# Interface mutations in a 65-residue minibinder against a TusD homolog

The target is the sulfurtransferase TusD homolog from *Paraphotobacterium marinum*.

Target sequence: MLIVKYLLIINKASYNSQRIISSLLFAEALLKKDHIIDKVFFYADATTIANKNIYYSSDETNFLEKWVKLSKNYKFELHLCHTAASKRGIVESNTDYLDTNFILSGLSVMSESLLMVDRVVQF

Starting binder sequence: MKKDRYRIFVVDDDPDDPEADVESLAGQFVAQAASTDDPEERKLIRKELLDILREFMKNVRKLLN

All structures and binding outcomes described here come from computational prediction; none has been measured.

## L63Y

The template is the starting design. The mutation replaces leucine with tyrosine at binder position 63, near the end of helix 2, where L63 rests against the target's L25.

This variant ranks better than the template and replaces it. Y63 keeps the contact with target L25 and adds one with target I21. The likely reason is size: the larger aromatic ring can cover more of this nonpolar patch than leucine does. Elsewhere, binder L49 gains a contact with target R119.

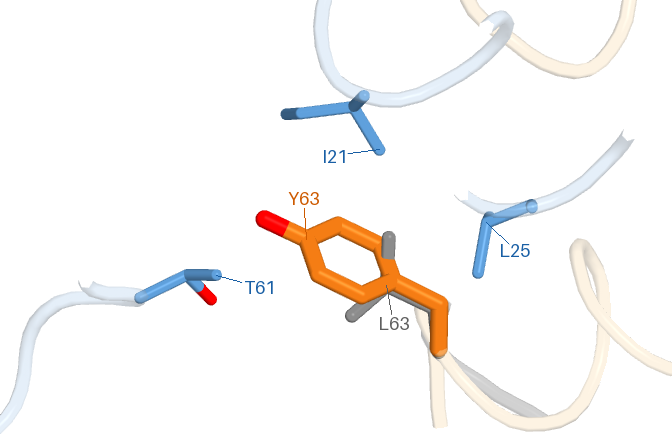
Close-up of L63Y, with the old side chain in gray, the new one in orange and target residues I21, L25 and T61 in blue. In every panel, a dashed line is a polar contact in that particular model; the text goes by what most predictions agree on, which may be fewer bonds.

## Y63F

This variant returns to position 63 and removes only the hydroxyl group of the new tyrosine. In the template, Y63 lies against target I21 and L25, with no hydrogen bond of its own listed.

Predicted binding is unchanged, and the template stays as it is. F63 touches the same two target residues. The ring, present in both variants, probably matters more here than the hydroxyl. A new salt bridge between binder D12 and target R19 brings no visible benefit.

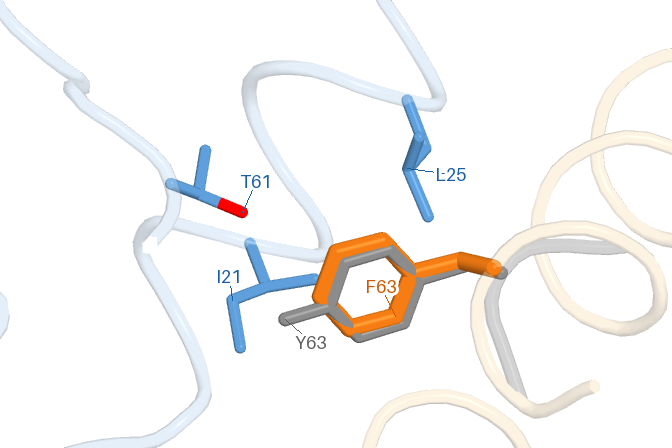
Close-up of Y63F, with target residues I21, L25 and T61.

## F9I

Binder F9 sits in the middle of strand 1. Its side chain lies against target R119 and V121, while its backbone pairs with target V120 and Q122. The mutation puts isoleucine in its place.

Predicted binding is weaker, so F9 is retained. I9 keeps every contact listed for F9, including the strand pairing, so the contacts at this position do not explain the loss. Isoleucine is smaller and not aromatic, and may simply fill the site less well. Farther away, binder E48 loses its contacts with target L2 and H35.

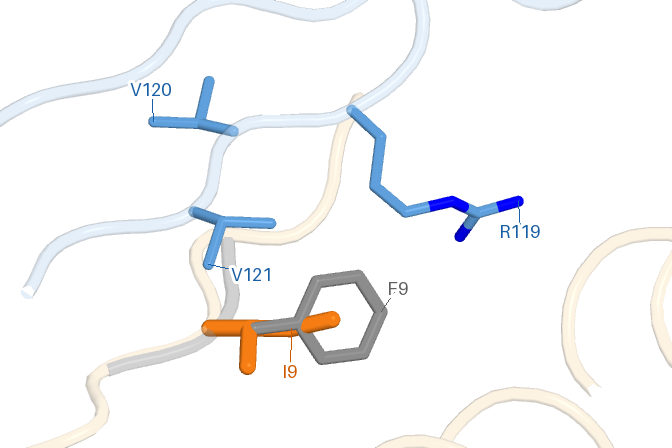
Close-up of F9I, with target residues R119, V120 and V121.

## V11G

V11 is also in strand 1. Its backbone hydrogen-bonds to target R19 and pairs with target Q122, and its side chain touches target F123. Glycine removes that side chain.

The variant ranks worse, and V11 stays in the template. G11 keeps only the backbone hydrogen bond to R19. The pairing with Q122 and the contact with F123 are gone, and the neighboring F9 loses its backbone bond with V120 and its contact with R119. Glycine offers no side chain for F123 and is more flexible, which probably makes the strand less well held.

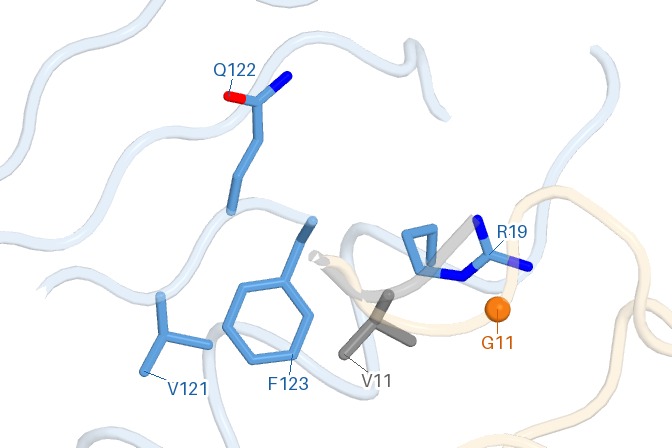
Close-up of V11G, with target residues R19, V121, Q122 and F123.

## N59L

Position 59 is on helix 2, one turn before Y63. The side chain of N59 hydrogen-bonds to the backbone of target L25 and also lies against that residue. Leucine cannot make the hydrogen bond.

Predicted binding is improved even so, and L59 joins Y63 in the template. L59 still touches target L25 and now reaches E28 and A29 as well. A nonpolar side chain probably suits the surface around L25 and A29 better than an amide does. Binder Y63 also gains a hydrogen bond to target T61, while binder E48 loses one to target Y6.

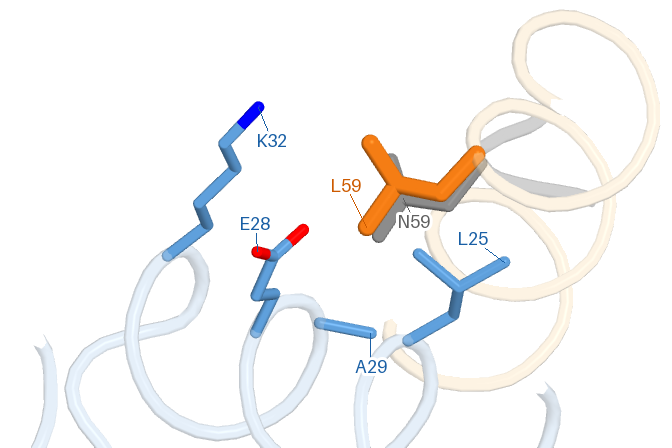
Close-up of N59L, with target residues L25, E28, A29 and K32.

## F9P + D13E

Two mutations come together here. F9 has the strand and side-chain contacts described above. D13, in the loop after strand 1, hydrogen-bonds through its backbone to target R19.

This variant ranks far worse, and neither mutation is kept. The binder shifts in its predicted pose, and P9 has no lasting contact with the target. Pairing by R7 and V11 is lost too, although E13 forms a salt bridge with target R19. Proline is poorly suited to a paired strand, so F9P is a plausible cause, but the pair does not separate the two effects.

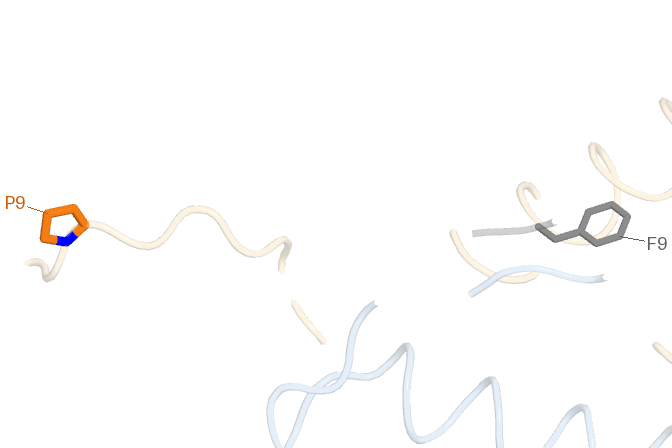
Close-up of F9P, with the old binder laid onto the new pose and no target residue close enough to be drawn.

## D13S + I52V

D13 is changed again, this time to serine, alongside a mutation on helix 2. I52 lies against target F26, L30 and H35, and valine is one carbon shorter.

Predicted binding is about the same, and the template does not change. S13 keeps the backbone hydrogen bond to target R19, as might be expected for a contact that does not depend on the side chain. V52 still touches F26 and L30 but loses H35. Together, the two changes appear to be tolerated.

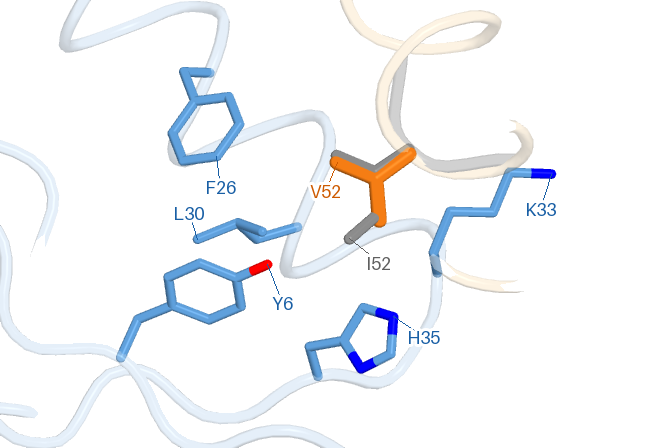
Close-up of I52V, with target residues Y6, F26, L30, K33 and H35.

## F9L

Leucine now replaces F9 on its own. As before, F9 touches target R119 and V121 and pairs with V120 and Q122.

Predicted binding is much weaker, and the template keeps F9. L9 retains the strand pairing and the contact with V121 but no longer touches R119. Leucine is nonpolar, like phenylalanine, but lacks the broad ring, which may be what this site needs. Binder Y63 also loses its hydrogen bond to target T61.

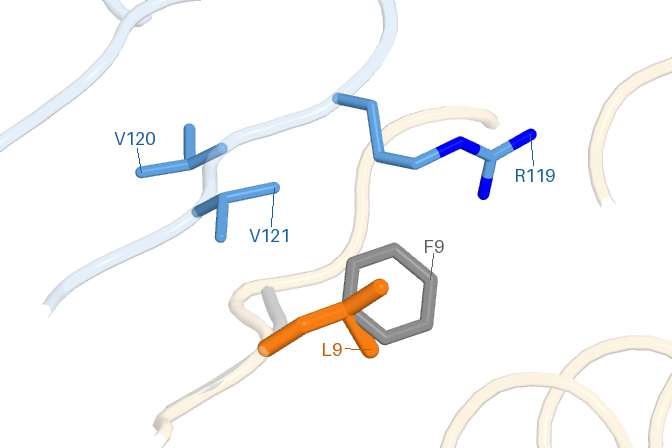
Close-up of F9L, with target residues R119, V120 and V121.

## I8F

One residue earlier on strand 1, I8 lies against target V120. The mutation swaps it for the larger, aromatic phenylalanine.

The ranking barely moves, and I8 remains. F8 keeps V120 and adds a contact with target Q122, while binder Y6 gains one with target D118. Both side chains are nonpolar and can cover V120, which may be why the extra size makes little difference.

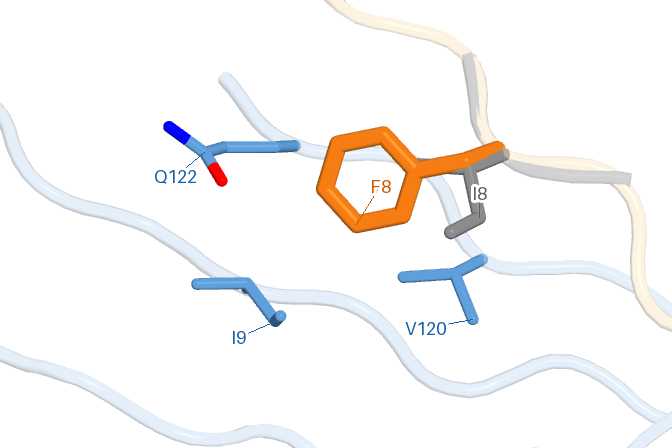
Close-up of I8F, with target residues I9, V120 and Q122.

## F9W + L25T

This variant pairs a larger aromatic residue at position 9 with a small, polar one at position 25. Binder L25, on helix 1, lies against target F26.

The pair ranks far worse and is not carried forward. W9 retains all the contacts listed for F9. T25, by contrast, leaves F26 and makes only marginal contact with target S22. Loss of nonpolar cover over F26 is a reasonable suspect, but tryptophan may also fit poorly, and the two are not tested apart. Binder D16 loses several contacts with target S17 and Q18 as well.

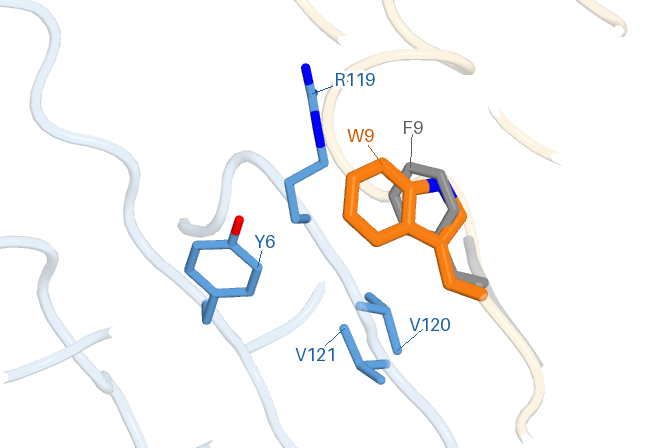
Close-up of F9W, with target residues Y6, R119, V120 and V121.

## L49H

L49, on helix 2, lies against target R119. Histidine replaces this nonpolar contact with a polar ring.

Predicted binding is unchanged, and the template keeps L49. H49 hydrogen-bonds to R119, and binder Q32 does the same. Binder F29, however, loses its contact with target F26. The new polar contacts may be offset by the lost nonpolar ones.

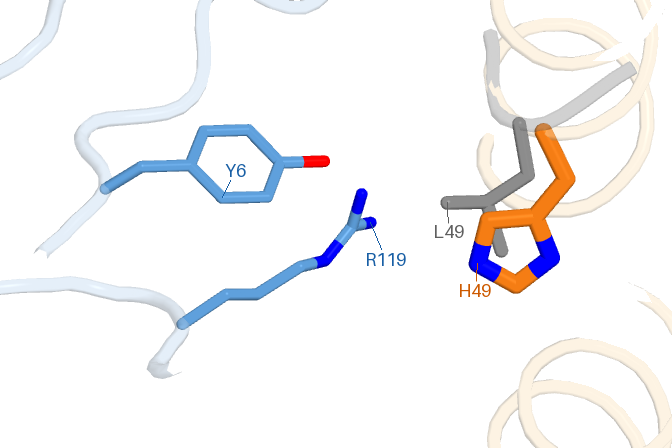
Close-up of L49H, with target residues Y6 and R119.

## L44R + L59F

Both mutations are on helix 2. L44, at the edge of the interface, makes slight contact with target L2. L59 lies against target L25, E28 and A29.

This variant ranks far worse, so both leucines stay. Neither new residue changes its listed contacts: R44 still grazes L2, and F59 touches the same three residues as before. Binder L49 loses its contact with target R119. A charged side chain beside nonpolar L2 may be unfavorable, but the contacts do not settle which mutation does the damage.

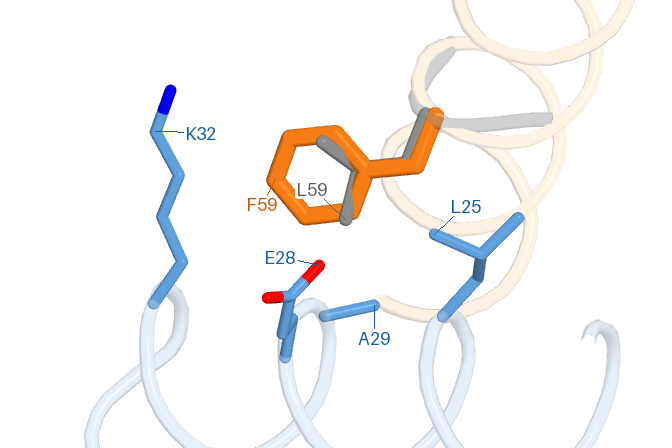
Close-up of L59F, with target residues L25, E28, A29 and K32.

## F9Y + F56N

Two aromatic positions change at once. F9 holds its place in strand 1, and F56, on helix 2, lies against target S22, L25 and F26.

Predicted binding is much weaker, and the template is kept. The model no longer settles on a dependable arrangement, so no new contacts can be read. Asparagine is a poor match for nonpolar L25 and F26, which makes F56N a likely contributor. The share due to F9Y remains unknown.

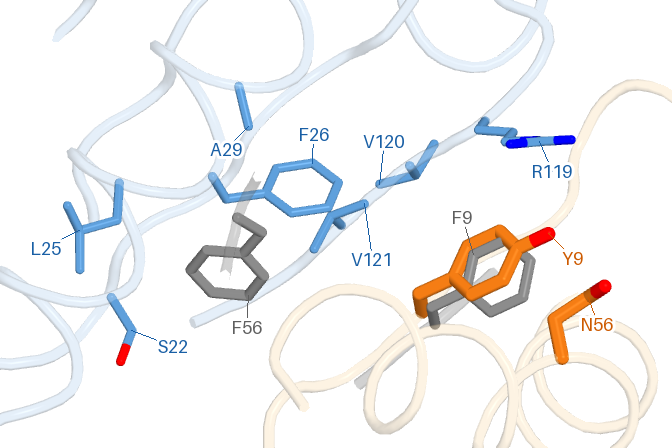
Close-up of F9Y and F56N, with target residues S22, L25, F26, A29, R119, V120 and V121.

## F9Q + D21L

Here F9 becomes polar while D21 loses its charge. D21, on helix 1, forms a salt bridge with target R19 and a hydrogen bond to target S22.

The variant ranks far worse, and the template stands. Q9 barely reaches target Q122, and L21 has only slight contact with S22. The strand pairing is rearranged, with V11 losing its bond to Q122. Both mutations remove chemistry suited to their surroundings, a nonpolar ring in one case and a negative charge near R19 in the other, so the blame cannot be divided.

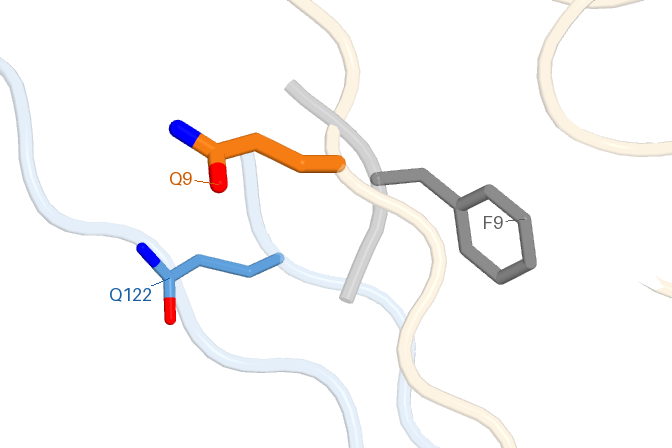
Close-up of F9Q, with the old binder laid onto the new pose and target residue Q122.

## L44E + I52V

L44, which only grazes target L2, becomes negatively charged. I52V appears again, at the site facing target F26, L30 and H35.

This variant ranks worse, and neither change is adopted. E44 still grazes L2, and V52 again loses H35. Binder D51 gains a salt bridge with target K33, without rescuing the ranking. Since I52V was tolerated alongside D13S, suspicion falls on the charge at position 44, though neither mutation is tested alone.

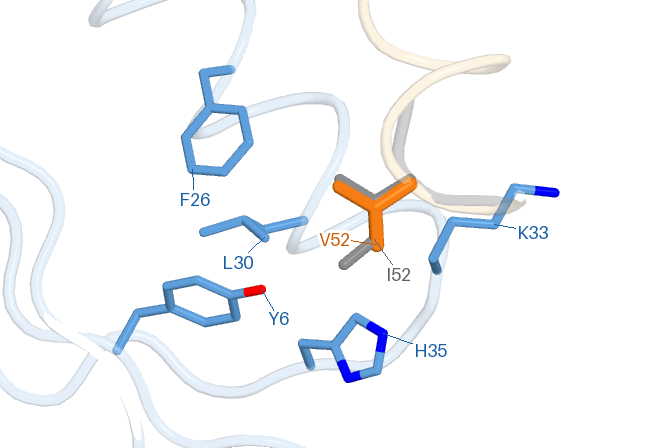
Close-up of I52V, with target residues Y6, F26, L30, K33 and H35.

## V10T + L53I

V10, on strand 1, makes only slight contact with target Q122. L53, on helix 2, has no lasting contact with the target. The variant changes them to threonine and isoleucine.

Predicted binding is stronger, and both mutations enter the template. Neither position changes its listed contacts: T10 still only brushes Q122, and I53 remains away from the target. The interface therefore does not explain the gain, nor does the pair show which mutation supplies it.

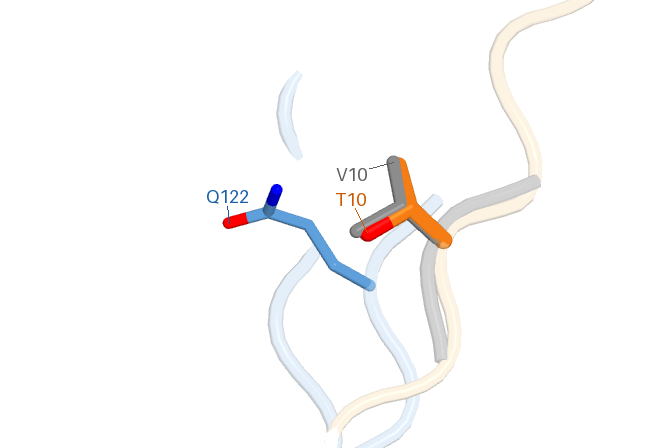
Close-up of V10T, with target residue Q122.

## I45M

I45, on helix 2, sits at the margin of the interface and just reaches target R119. Methionine is also nonpolar but more flexible.

Predicted binding is unchanged, and I45 is retained. M45 has the same marginal contact with R119. Binder E48 gains a hydrogen bond to target H35 and loses its contact with V4. A similar nonpolar residue at so peripheral a site would be expected to matter little.

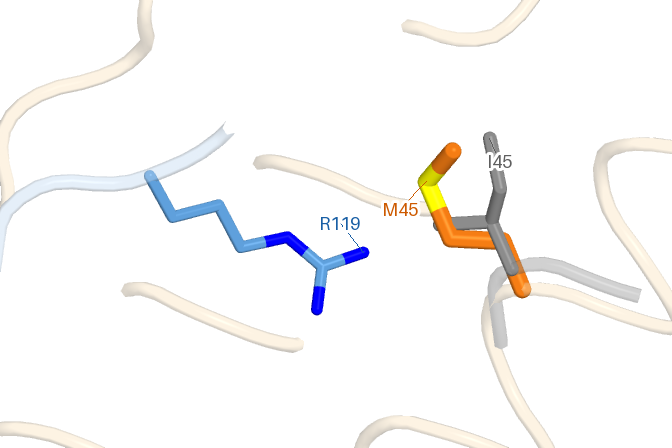
Close-up of I45M, with target residue R119.

## The best design

The best-ranked design carries L63Y, N59L, V10T and L53I, and ranks far better than the starting design. Its interface is predicted with confidence.

Final binder sequence: MKKDRYRIFTVDDDPDDPEADVESLAGQFVAQAASTDDPEERKLIRKELLDIIREFMKLVRKYLN

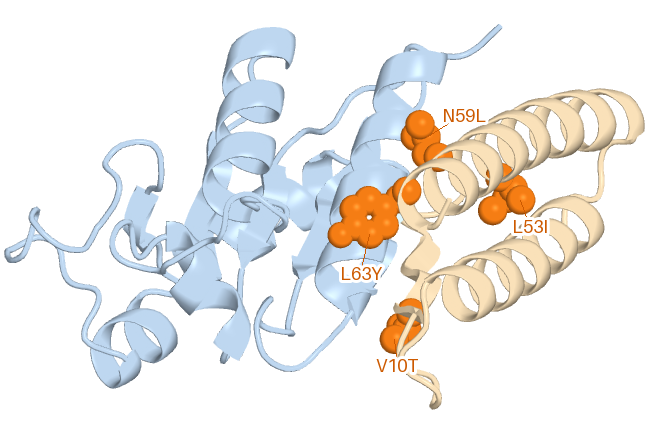
The whole final complex, with the target in pale blue, the binder in pale orange and the side chains that differ from the start shown as orange spheres.

## What this target wants from a binder

The predictions favor a strand that pairs with target residues 118 to 122, backed by two helices that cover the nonpolar surface around I21, L25, F26 and L30.

On the strand, position 9 is the most demanding. Phenylalanine outranks isoleucine and leucine in single swaps; proline, tryptophan, tyrosine and glutamine also fail, but only alongside a second mutation. Position 11 favors valine over glycine, while position 8 accepts either isoleucine or phenylalanine.

On helix 2, the predictions favor an aromatic residue at 63, with or without the hydroxyl, and leucine rather than asparagine at 59. Position 52 seems to tolerate valine in one pairing. Nonpolar residues at 25 and 56 match the target's F26, and the polar replacements tried there belong to variants that rank far worse, though always with a change at position 9.

Acidic residues face the target's basic ones: D21 with R19, E48 with R119 and E55 with K32. These contacts suggest keeping the negative charges, but E48 and E55 are never varied, and D21 changes only together with F9.

The clearest things to avoid are a smaller aliphatic residue at 9 and glycine at 11. Charge at 44 is also doubtful, since both variants carrying it rank worse, each with a second mutation. Finally, contact lists have limits: V10T and L53I together improve the ranking without any visible change in their own contacts.